The target is an NTF2-like N-terminal transpeptidase domain-containing protein from Flavobacteriaceae. Its site combines helices, strands and loops, and the binder is a nanobody (VHH).

Target sequence: MKDKAKAIIEHFLNTWKSNNFTGMYELTQQTWKSKHSKKQFKKLLTIKGSNPSRLKSFKVTEIKEFMPTVYDADIVLMIGGNRKKVTARLVCETEPYKPSVDGEFGVNPISLIKNLY

Starting nanobody: QVQLVESGGGLVQAGGSLRLSCAASGRTLNTYLVGWFRQAPGKEREFVAAIRVSGGTTYYADSVKGRFTISRDNAKNTVYLQMNSLKPEDTAVYYCAAFDLRDDDRAYFDFGYWGQGTQVTVSS

Co-folded model of the target and the binder:
């Protein structure tokens, strides 16, 4: 479980470094995607202007189990010339609103952005 | 909003049992996940058990599987934690918490309400 969560958050952050925002959206939590579009996701990442923020680098400093199916990743990000410390939540789901150990991890975008602005 | 009151803590000998209660007011728990967490002195708070009140799906930490049972009584708007075969390492303050599963704008399992806690002490 922990190794799977780590793989997904690192993939999500590397995809951000590559400016592949469509790919990032696909790695978000199924519950969140069931009610939000790619455009809404890109808007969440937009700190200034009309374009999503660019990630220069990252370091995942810790990954902890909150409960079965839910993991928290502590991350240091370099965005817009600033160092930001955030905690991103990952949930393992088989479908929207269905957390399960048999599912796939997705990043909750709200957990990520609440300390970016 | 939801208000949570825990009860049922106390002192018990190893091998004994306790039943914790989490009574909710303000709203029914129908759309909520209700969880129990515990914190021993000098340690981080850890997950114990949770129940999806609608549907009754349960989740347990490995350390309590087979010993603890989480349940609900919808008529009383209350969630219970039956703790059997208690060990000294179960000694902690136990907290009840609730998360509305339909909250789109919070991180999933970002519990908004917490009780005050109830002390459980297991002596050898």
């Amino acid at each position: 479980m922990k190794d799977k969560a780590k793989a997904i958050i690192e993939h999500f952050l590397n995809t951000w470094k590559s400016n592949n925002f469509t790919g990032m959206y696909e790695l978000t939590q199924q519950t969140w995607k069931s009610k939000h579009s790619k455009k809404q996701f890109k808007k969440l990442l937009t700190i200034k202007g009309s374009n999503p923020s660019r990630l220069k680098s990252f370091k995942v400093t810790e990954i902890k189990e909150f409960m079965p199916t839910v993991y928290d990743a502590d991350i240091v990000l370099m965005i817009g010339g600033n160092r930001k410390k955030v905690t991103a939540r990952l949930v393992c789901e088989t479908e929207p609103y269905k957390p399960s150990v048999d599912g796939e991890f997705g990043v909750n975008p709200i957990s990520l952005i609440k300390n970016l602005y | 909003q939801v208000q949570l009151v825990e009860s049922g803590g106390g002192l018990v000998q190893a091998g004994g049992s306790l039943r914790l209660s989490c009574a909710a007011s303000g709203r029914t728990l129908n759309t909520y996940l209700v969880g129990w967490f515990r914190q021993a002195p000098g340690k981080e708070r850890e997950f114990v058990a949770a129940i999806r009140v609608s549907g009754g799906t349960t989740y347990y930490a490995d350390s309590v599987k087979g010993r603890f049972t989480i349940s609900r009584d919808n008529a009383k708007n209350t969630v219970y934690l039956q703790m059997n075969s208690l060990k000294p390492e179960d000694t902690a303050v136990y907290y009840c918490a609730a998360f509305d599963l339909r909250d789109d704008d919070r991180a999933y399992f970002d519990f908004g309400y917490w009780g005050q806690g109830t002390q459980v002490t297991v002596s050898s």

The target's strands contribute Phe66, Met67, Val70, Arg89 and Val91 to the site. Its loops add Gln29, His36, Pro68, Thr69, Tyr97, Pro99 and Asn108, and its helices supply Thr31, Lys35, Ile110, Ser111 and Lys114.

All structures and binding outcomes here come from computation, not measurement. Residues are numbered sequentially along each chain, without an antibody numbering scheme. Each candidate carries nanobody mutations and is compared with the parent sequence, the best design so far.

## Candidate 1

Asp104 in the binder's CDR3 forms a salt bridge with target Lys35. What does lengthening it through Asp104Glu do?

Predicted affinity is about the same, and the parent sequence stays. Glu104 rests against target His36 in place of the bridge, and binder Phe109 loses contact with target Pro99. The exchange appears roughly even.

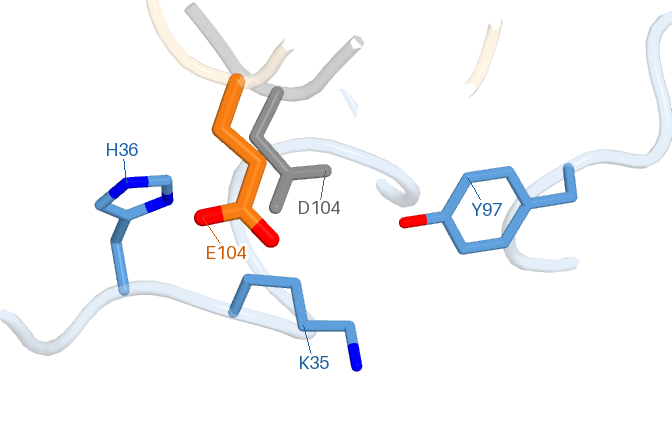
Asp104Glu, with the old side chain gray, the new one orange, and target Lys35, His36 and Tyr97 blue. Throughout, dashed lines are the polar contacts of just the one model drawn; only those that persist from model to model count as bonds in the text.

## Candidate 2

Ala107 in CDR3 sits against target Ser111. How does the longer, polar side chain of Ala107Gln fare?

The modelled interaction hardly changes, so alanine remains. Gln107 finds no lasting partner, which suggests that the Ser111 contact contributes little.

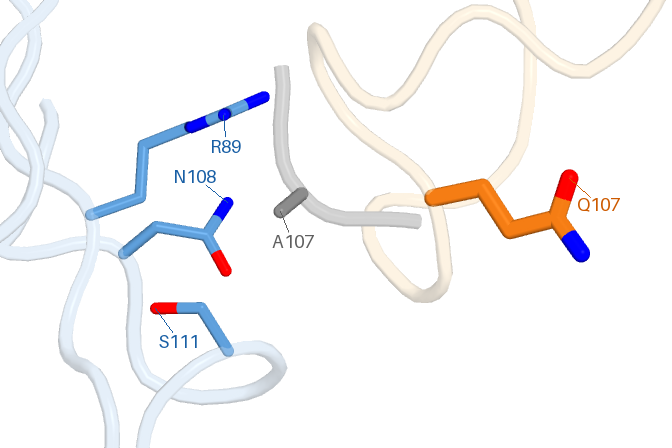
Ala107Gln near target Arg89, Asn108 and Ser111.

## Candidate 3

Tyr59 in CDR2 lies against target Met67. What happens when Tyr59Gln exchanges its ring for an amide?

Predicted affinity is higher, and this becomes the parent sequence. Gln59 keeps the Met67 contact and hydrogen-bonds to both the backbone and side chain of target Thr69. An amide can donate and accept hydrogen bonds, and these probably outweigh the loss of a salt bridge between binder Glu44 and target Lys64.

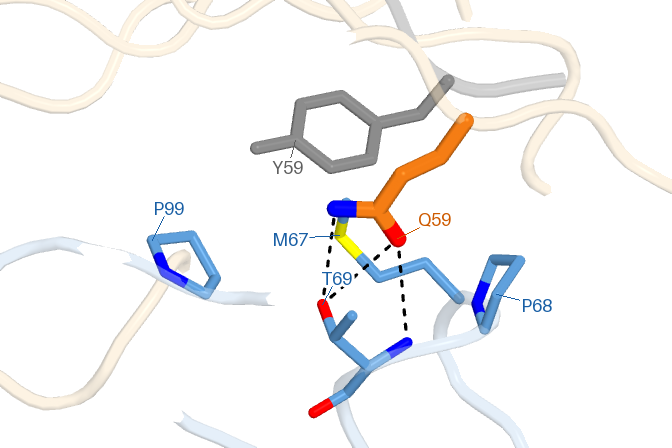
Tyr59Gln beside target Met67, Pro68, Thr69 and Pro99.

## Candidate 4

Arg52 in CDR2 only grazes target Tyr97, while binder Asp104 now just brushes target Lys35, His36 and Ile110. What follows from combining Arg52Ile and Asp104Glu?

The modelled interaction gets stronger, and both mutations are carried forward. Ile52 meets target Pro99, and Glu104 lies along Lys35. Nonpolar packing against proline is a plausible cause, since Asp104Glu alone makes little difference in an earlier parent sequence, but this candidate does not separate the two.

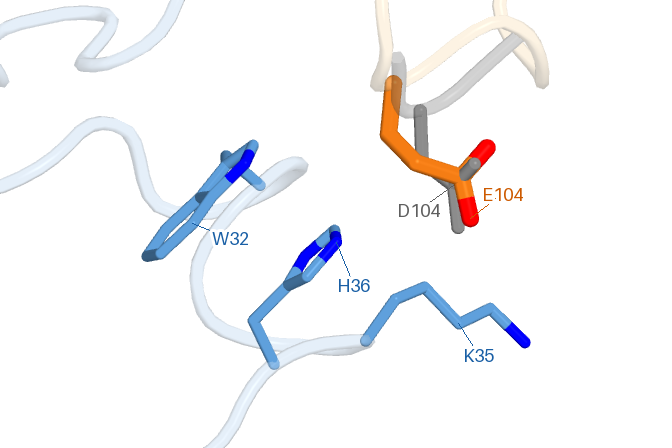
The Asp104Glu mutation of the pair, with target Trp32, Lys35 and His36.

## Candidate 5

Binder Ile52 touches target Pro99. Does Ile52Met, which makes the side chain unbranched and flexible, matter?

Predicted affinity holds level, and isoleucine stays. Met52 reaches the same proline, while binder Phe109 gains contact with target Arg89. Either hydrophobic side chain seems adequate.

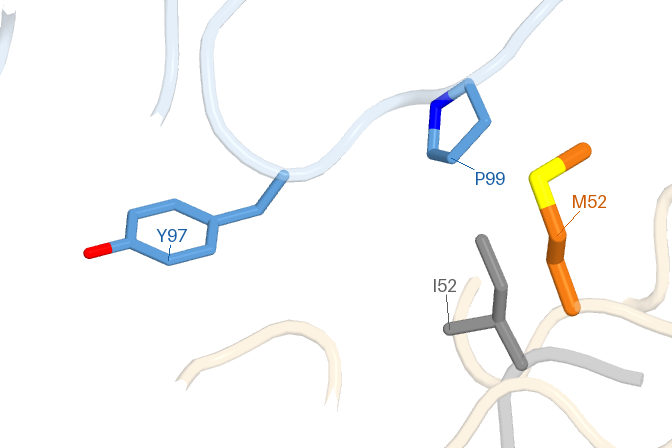
Ile52Met with target Tyr97 and Pro99.

## Candidate 6

Ala50 in CDR2 scarcely reaches target Met67. What is the effect of the bulkier Ala50Val?

Predicted affinity is lower, so the mutation is dropped. Val50 does pack against Met67, but CDR3 contacts rearrange. Binder Tyr108 trades target Val70 and Pro99 for Gln29 and Thr31, and binder Phe109 moves from target Phe66 to Val70. The branched side chain may crowd the interface.

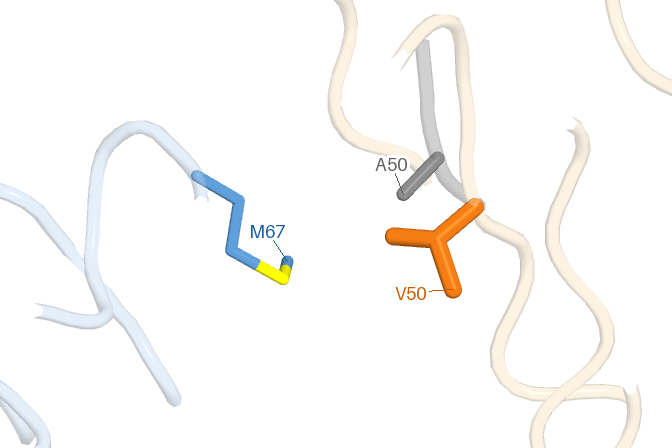
Ala50Val next to target Met67.

## Candidate 7

Phe109 in CDR3 rests on target Phe66 and Met67. How does the design respond to Phe109Met?

There is little change in the modelled interaction, and the parent sequence stands. Met109 keeps both contacts, and its backbone hydrogen-bonds to target Arg89. Binder Phe111 also reaches Phe66, while binder Tyr108 swaps target Pro99 for Gln29. An aromatic ring at 109 appears dispensable.

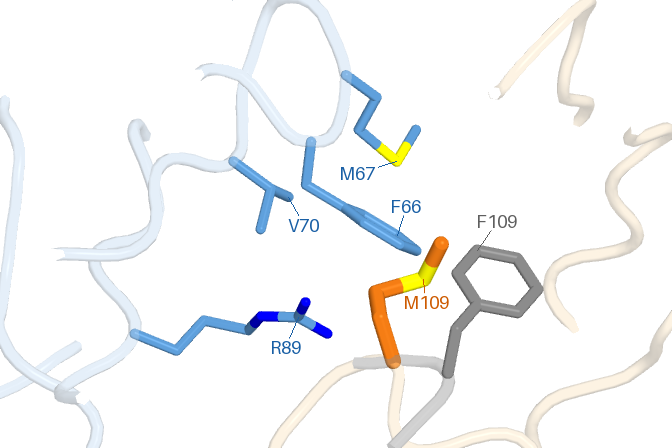
Phe109Met among target Phe66, Met67, Val70 and Arg89.

## Candidate 8

Asp110 in CDR3 makes a salt bridge with target Lys114. What does the extra methylene of Asp110Glu change?

Predicted affinity is essentially unchanged, and aspartate is kept. Glu110 forms the same bridge, so the flexible lysine apparently accommodates either length.

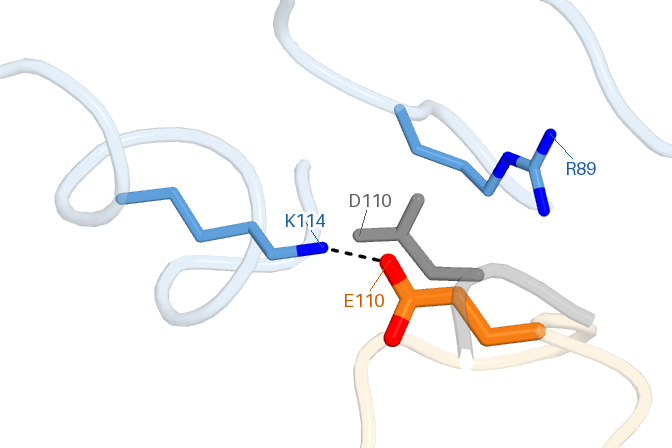
Asp110Glu with target Arg89 and Lys114.

## Candidate 9

Leu101 in CDR3 lightly touches target Thr31 and Tyr97. Where does Leu101Met leave the design?

The modelled interaction is about as strong as before, so leucine remains. Met101 settles against Tyr97, while binder Tyr108 and Phe109 switch partners as they do with Ala50Val. Gains and losses may cancel, and that rearrangement alone seems insufficient to explain the valine result.

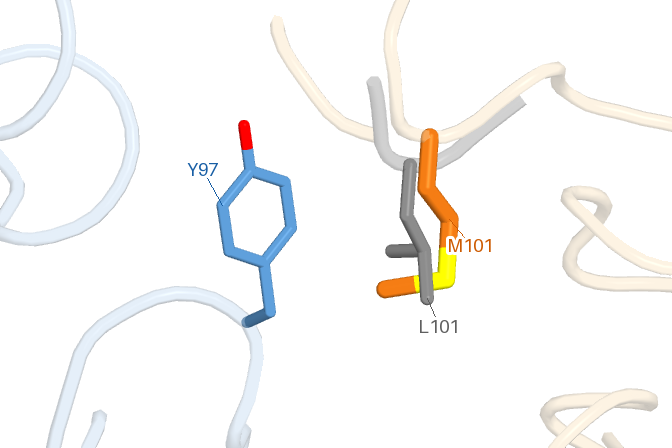
Leu101Met beside target Tyr97.

## Candidate 10

Arg102 in CDR3 has only glancing contact with target Tyr97. What happens with the nonpolar replacement Arg102Leu?

Predicted affinity is far lower, and arginine is retained. Leu102 lies against target Thr31 and Lys35, and the nanobody shifts position. Binder Thr31 now meets target Tyr97, and binder Phe99 meets target Phe66 and Val70. However, binder Ala107 leaves target Ser111, and binder Tyr108 loses target Val70 and its backbone hydrogen bond to target Arg89. Arg102 may help position CDR3 despite its sparse target contact.

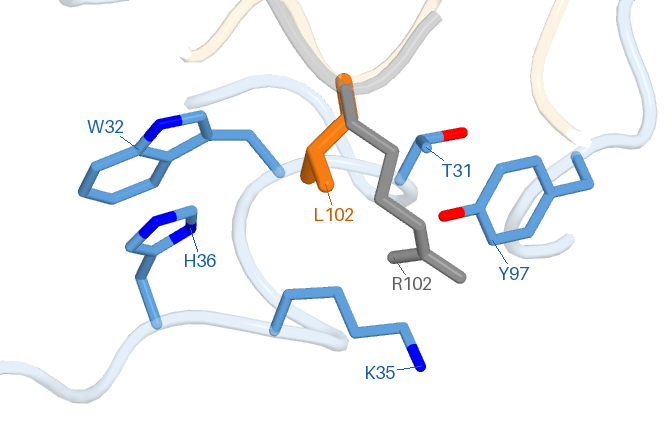
Arg102Leu, with the old binder overlaid on the new pose, near target Thr31, Trp32, Lys35, His36 and Tyr97.

## Candidate 11

Arg106 in CDR3 skims target Asn108 and Ile110. How does Arg106His compare?

The modelled interaction stays much the same, and the mutation is not adopted. His106 is just as loosely associated with those residues, suggesting a peripheral position.

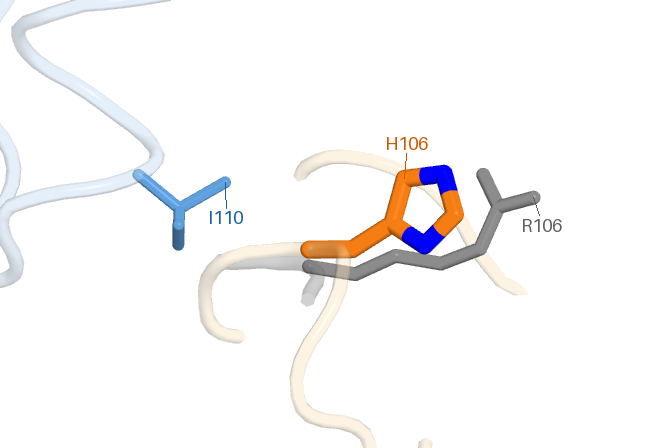
Arg106His near target Ile110.

## Candidate 12

Binder Phe109 still contacts target Phe66 and Met67. What results when Phe109Gly removes the side chain?

The modelled interaction gets stronger, giving a new parent sequence. The Gly109 backbone hydrogen-bonds to target Arg89, and the backbone of binder Leu101 to target Lys35. Binder Phe111 reaches Phe66, while binder Tyr108 loses target Pro99. Methionine also yields the Arg89 bond and the Phe111 contact without a predicted gain, so glycine's small size or backbone freedom may be what lets the loop settle better.

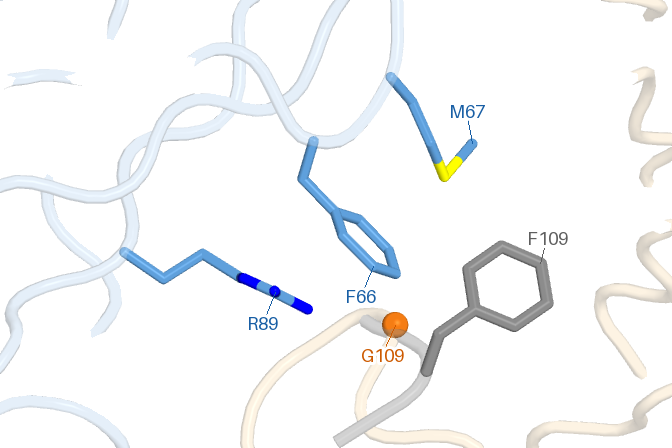
Phe109Gly with target Phe66, Met67 and Arg89.

## Candidate 13

Binder Arg106 now grazes only target Ile110. Does Arg106Lys, which keeps the positive charge, make a difference?

Predicted affinity barely moves, and arginine stays. Lys106 makes the same marginal contact, again implying that this side chain contributes little.

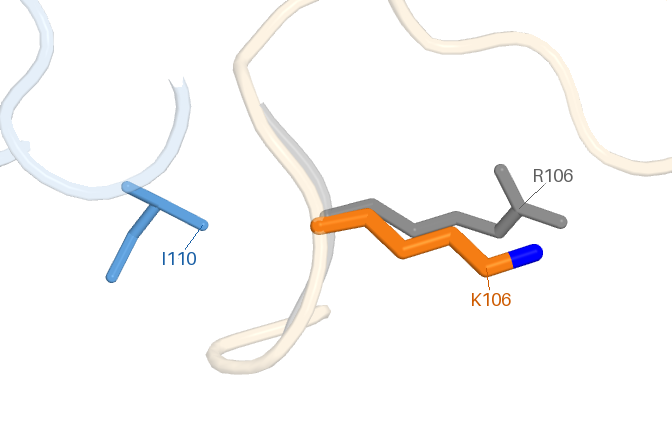
Arg106Lys beside target Ile110.

## Candidate 14

Tyr108 in CDR3 contacts target Gln29, Val70 and Val91, and its backbone hydrogen-bonds to target Arg89. What does Tyr108Pro do?

The modelled interaction gets weaker, and the parent sequence is kept. Pro108 touches target Val91 and Pro99, but the Arg89 bond is gone. Binder Ile52, Leu101 and Ala107 find new contacts, although Leu101 loses its bond to target Lys35 and Ala107 leaves target Ser111. Proline's small, rigid ring probably covers less surface and distorts the loop.

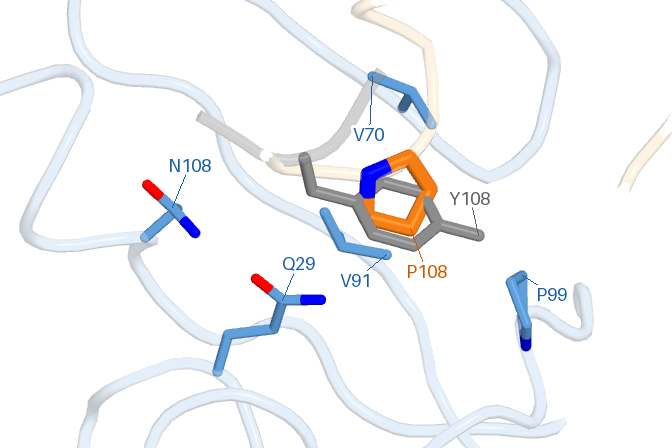
Tyr108Pro among target Gln29, Val70, Val91, Pro99 and Asn108.

## Candidate 15

Binder Asp110 pairs its charge with target Lys114. How does Asp110Gly fare?

Predicted affinity is lower, so aspartate remains. Gly110 merely brushes target Arg89, and both the salt bridge and the bond from binder Leu101 to target Lys35 disappear. Since glutamate is tolerated, the lost charge is a likely cause, though a second consecutive glycine could also loosen the loop.

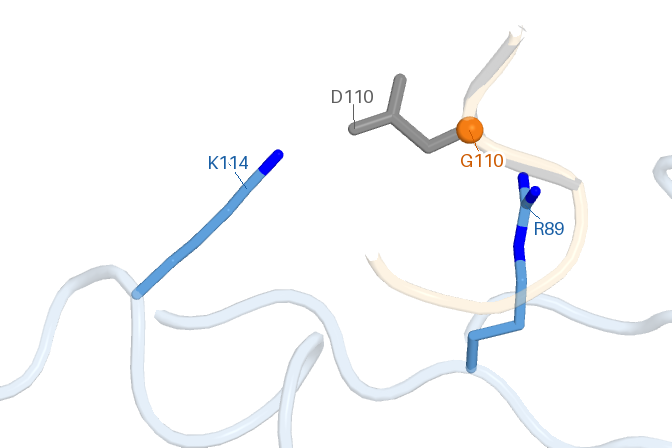
Asp110Gly near target Arg89 and Lys114.

## Candidate 16

Binder Glu104 now hydrogen-bonds to target His36. What comes of the shorter, neutral Glu104Asn?

The modelled interaction is comparable, and glutamate is retained. Asn104 hydrogen-bonds to target Lys35 instead, so a polar group seems sufficient here, even without a charge.

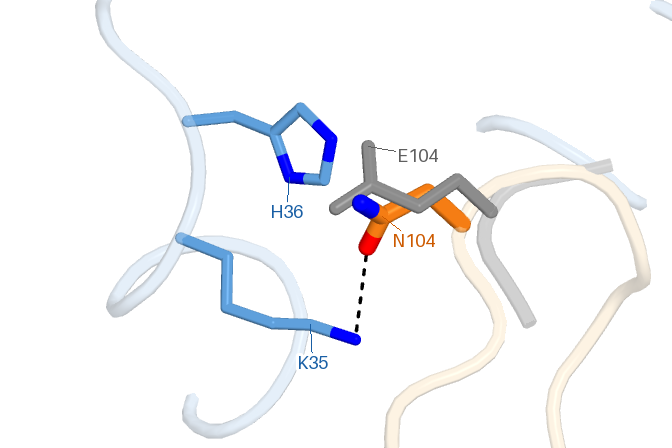
Glu104Asn with target Lys35 and His36.

## Candidate 17

Binder Tyr108 lies against target Gln29, Val70 and Val91, with its backbone bonded to target Arg89. What is the effect of Tyr108Trp?

Predicted affinity is higher, and the mutation is kept. Trp108 preserves the Arg89 bond and the Gln29 and Val91 contacts. It gives up Val70 but reaches target Thr31, Tyr97 and Pro99. The broader indole ring probably covers this partly nonpolar patch more fully than tyrosine or proline.

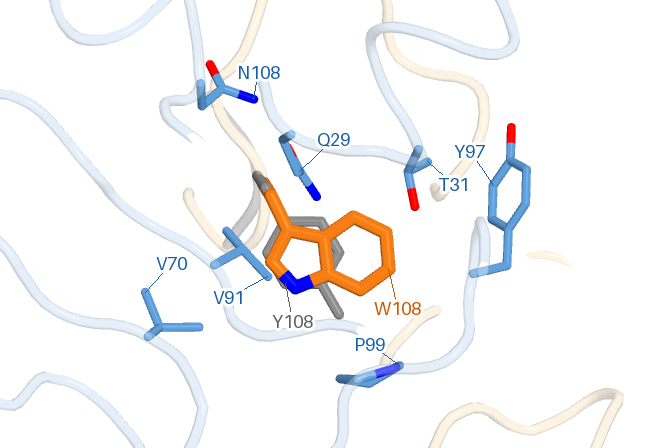
Tyr108Trp among target Gln29, Thr31, Val70, Val91, Tyr97, Pro99 and Asn108.

## What the predictions favor

The best design is candidate 17, which combines Arg52Ile, Tyr59Gln, Asp104Glu, Tyr108Trp and Phe109Gly. Its predicted affinity is far higher than that of the starting nanobody, and its interface is modelled with confidence.

Final nanobody: QVQLVESGGGLVQAGGSLRLSCAASGRTLNTYLVGWFRQAPGKEREFVAAIIVSGGTTQYADSVKGRFTISRDNAKNTVYLQMNSLKPEDTAVYYCAAFDLRDEDRAWGDFGYWGQGTQVTVSS

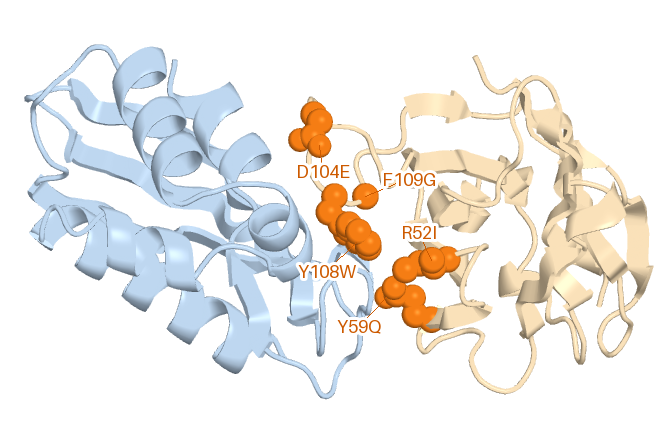
The final complex, with the target pale blue, the binder pale orange and the side chains that differ from the start as orange spheres.

In CDR3, the predictions favor a large aromatic residue at 108 followed by glycine at 109, with both backbones hydrogen-bonded to target Arg89. Binder position 104 accepts several polar side chains beside target Lys35 and His36. An acid at binder position 110 is preferred to glycine, although its bridge to target Lys114 is not among the final design's steady contacts.

In CDR2, they favor glutamine at 59 to bond with target Thr69 and, less certainly, a hydrophobic residue at 52 against target Pro99. Framework Phe37 and Phe47, together with CDR3 Phe111, cover the target's nonpolar stretch of Phe66, Met67 and Pro68.

The binder changes they disfavor are valine at 50, proline at 108, glycine at 110 and, most strongly, leucine in place of Arg102, even though that arginine hardly contacts the target.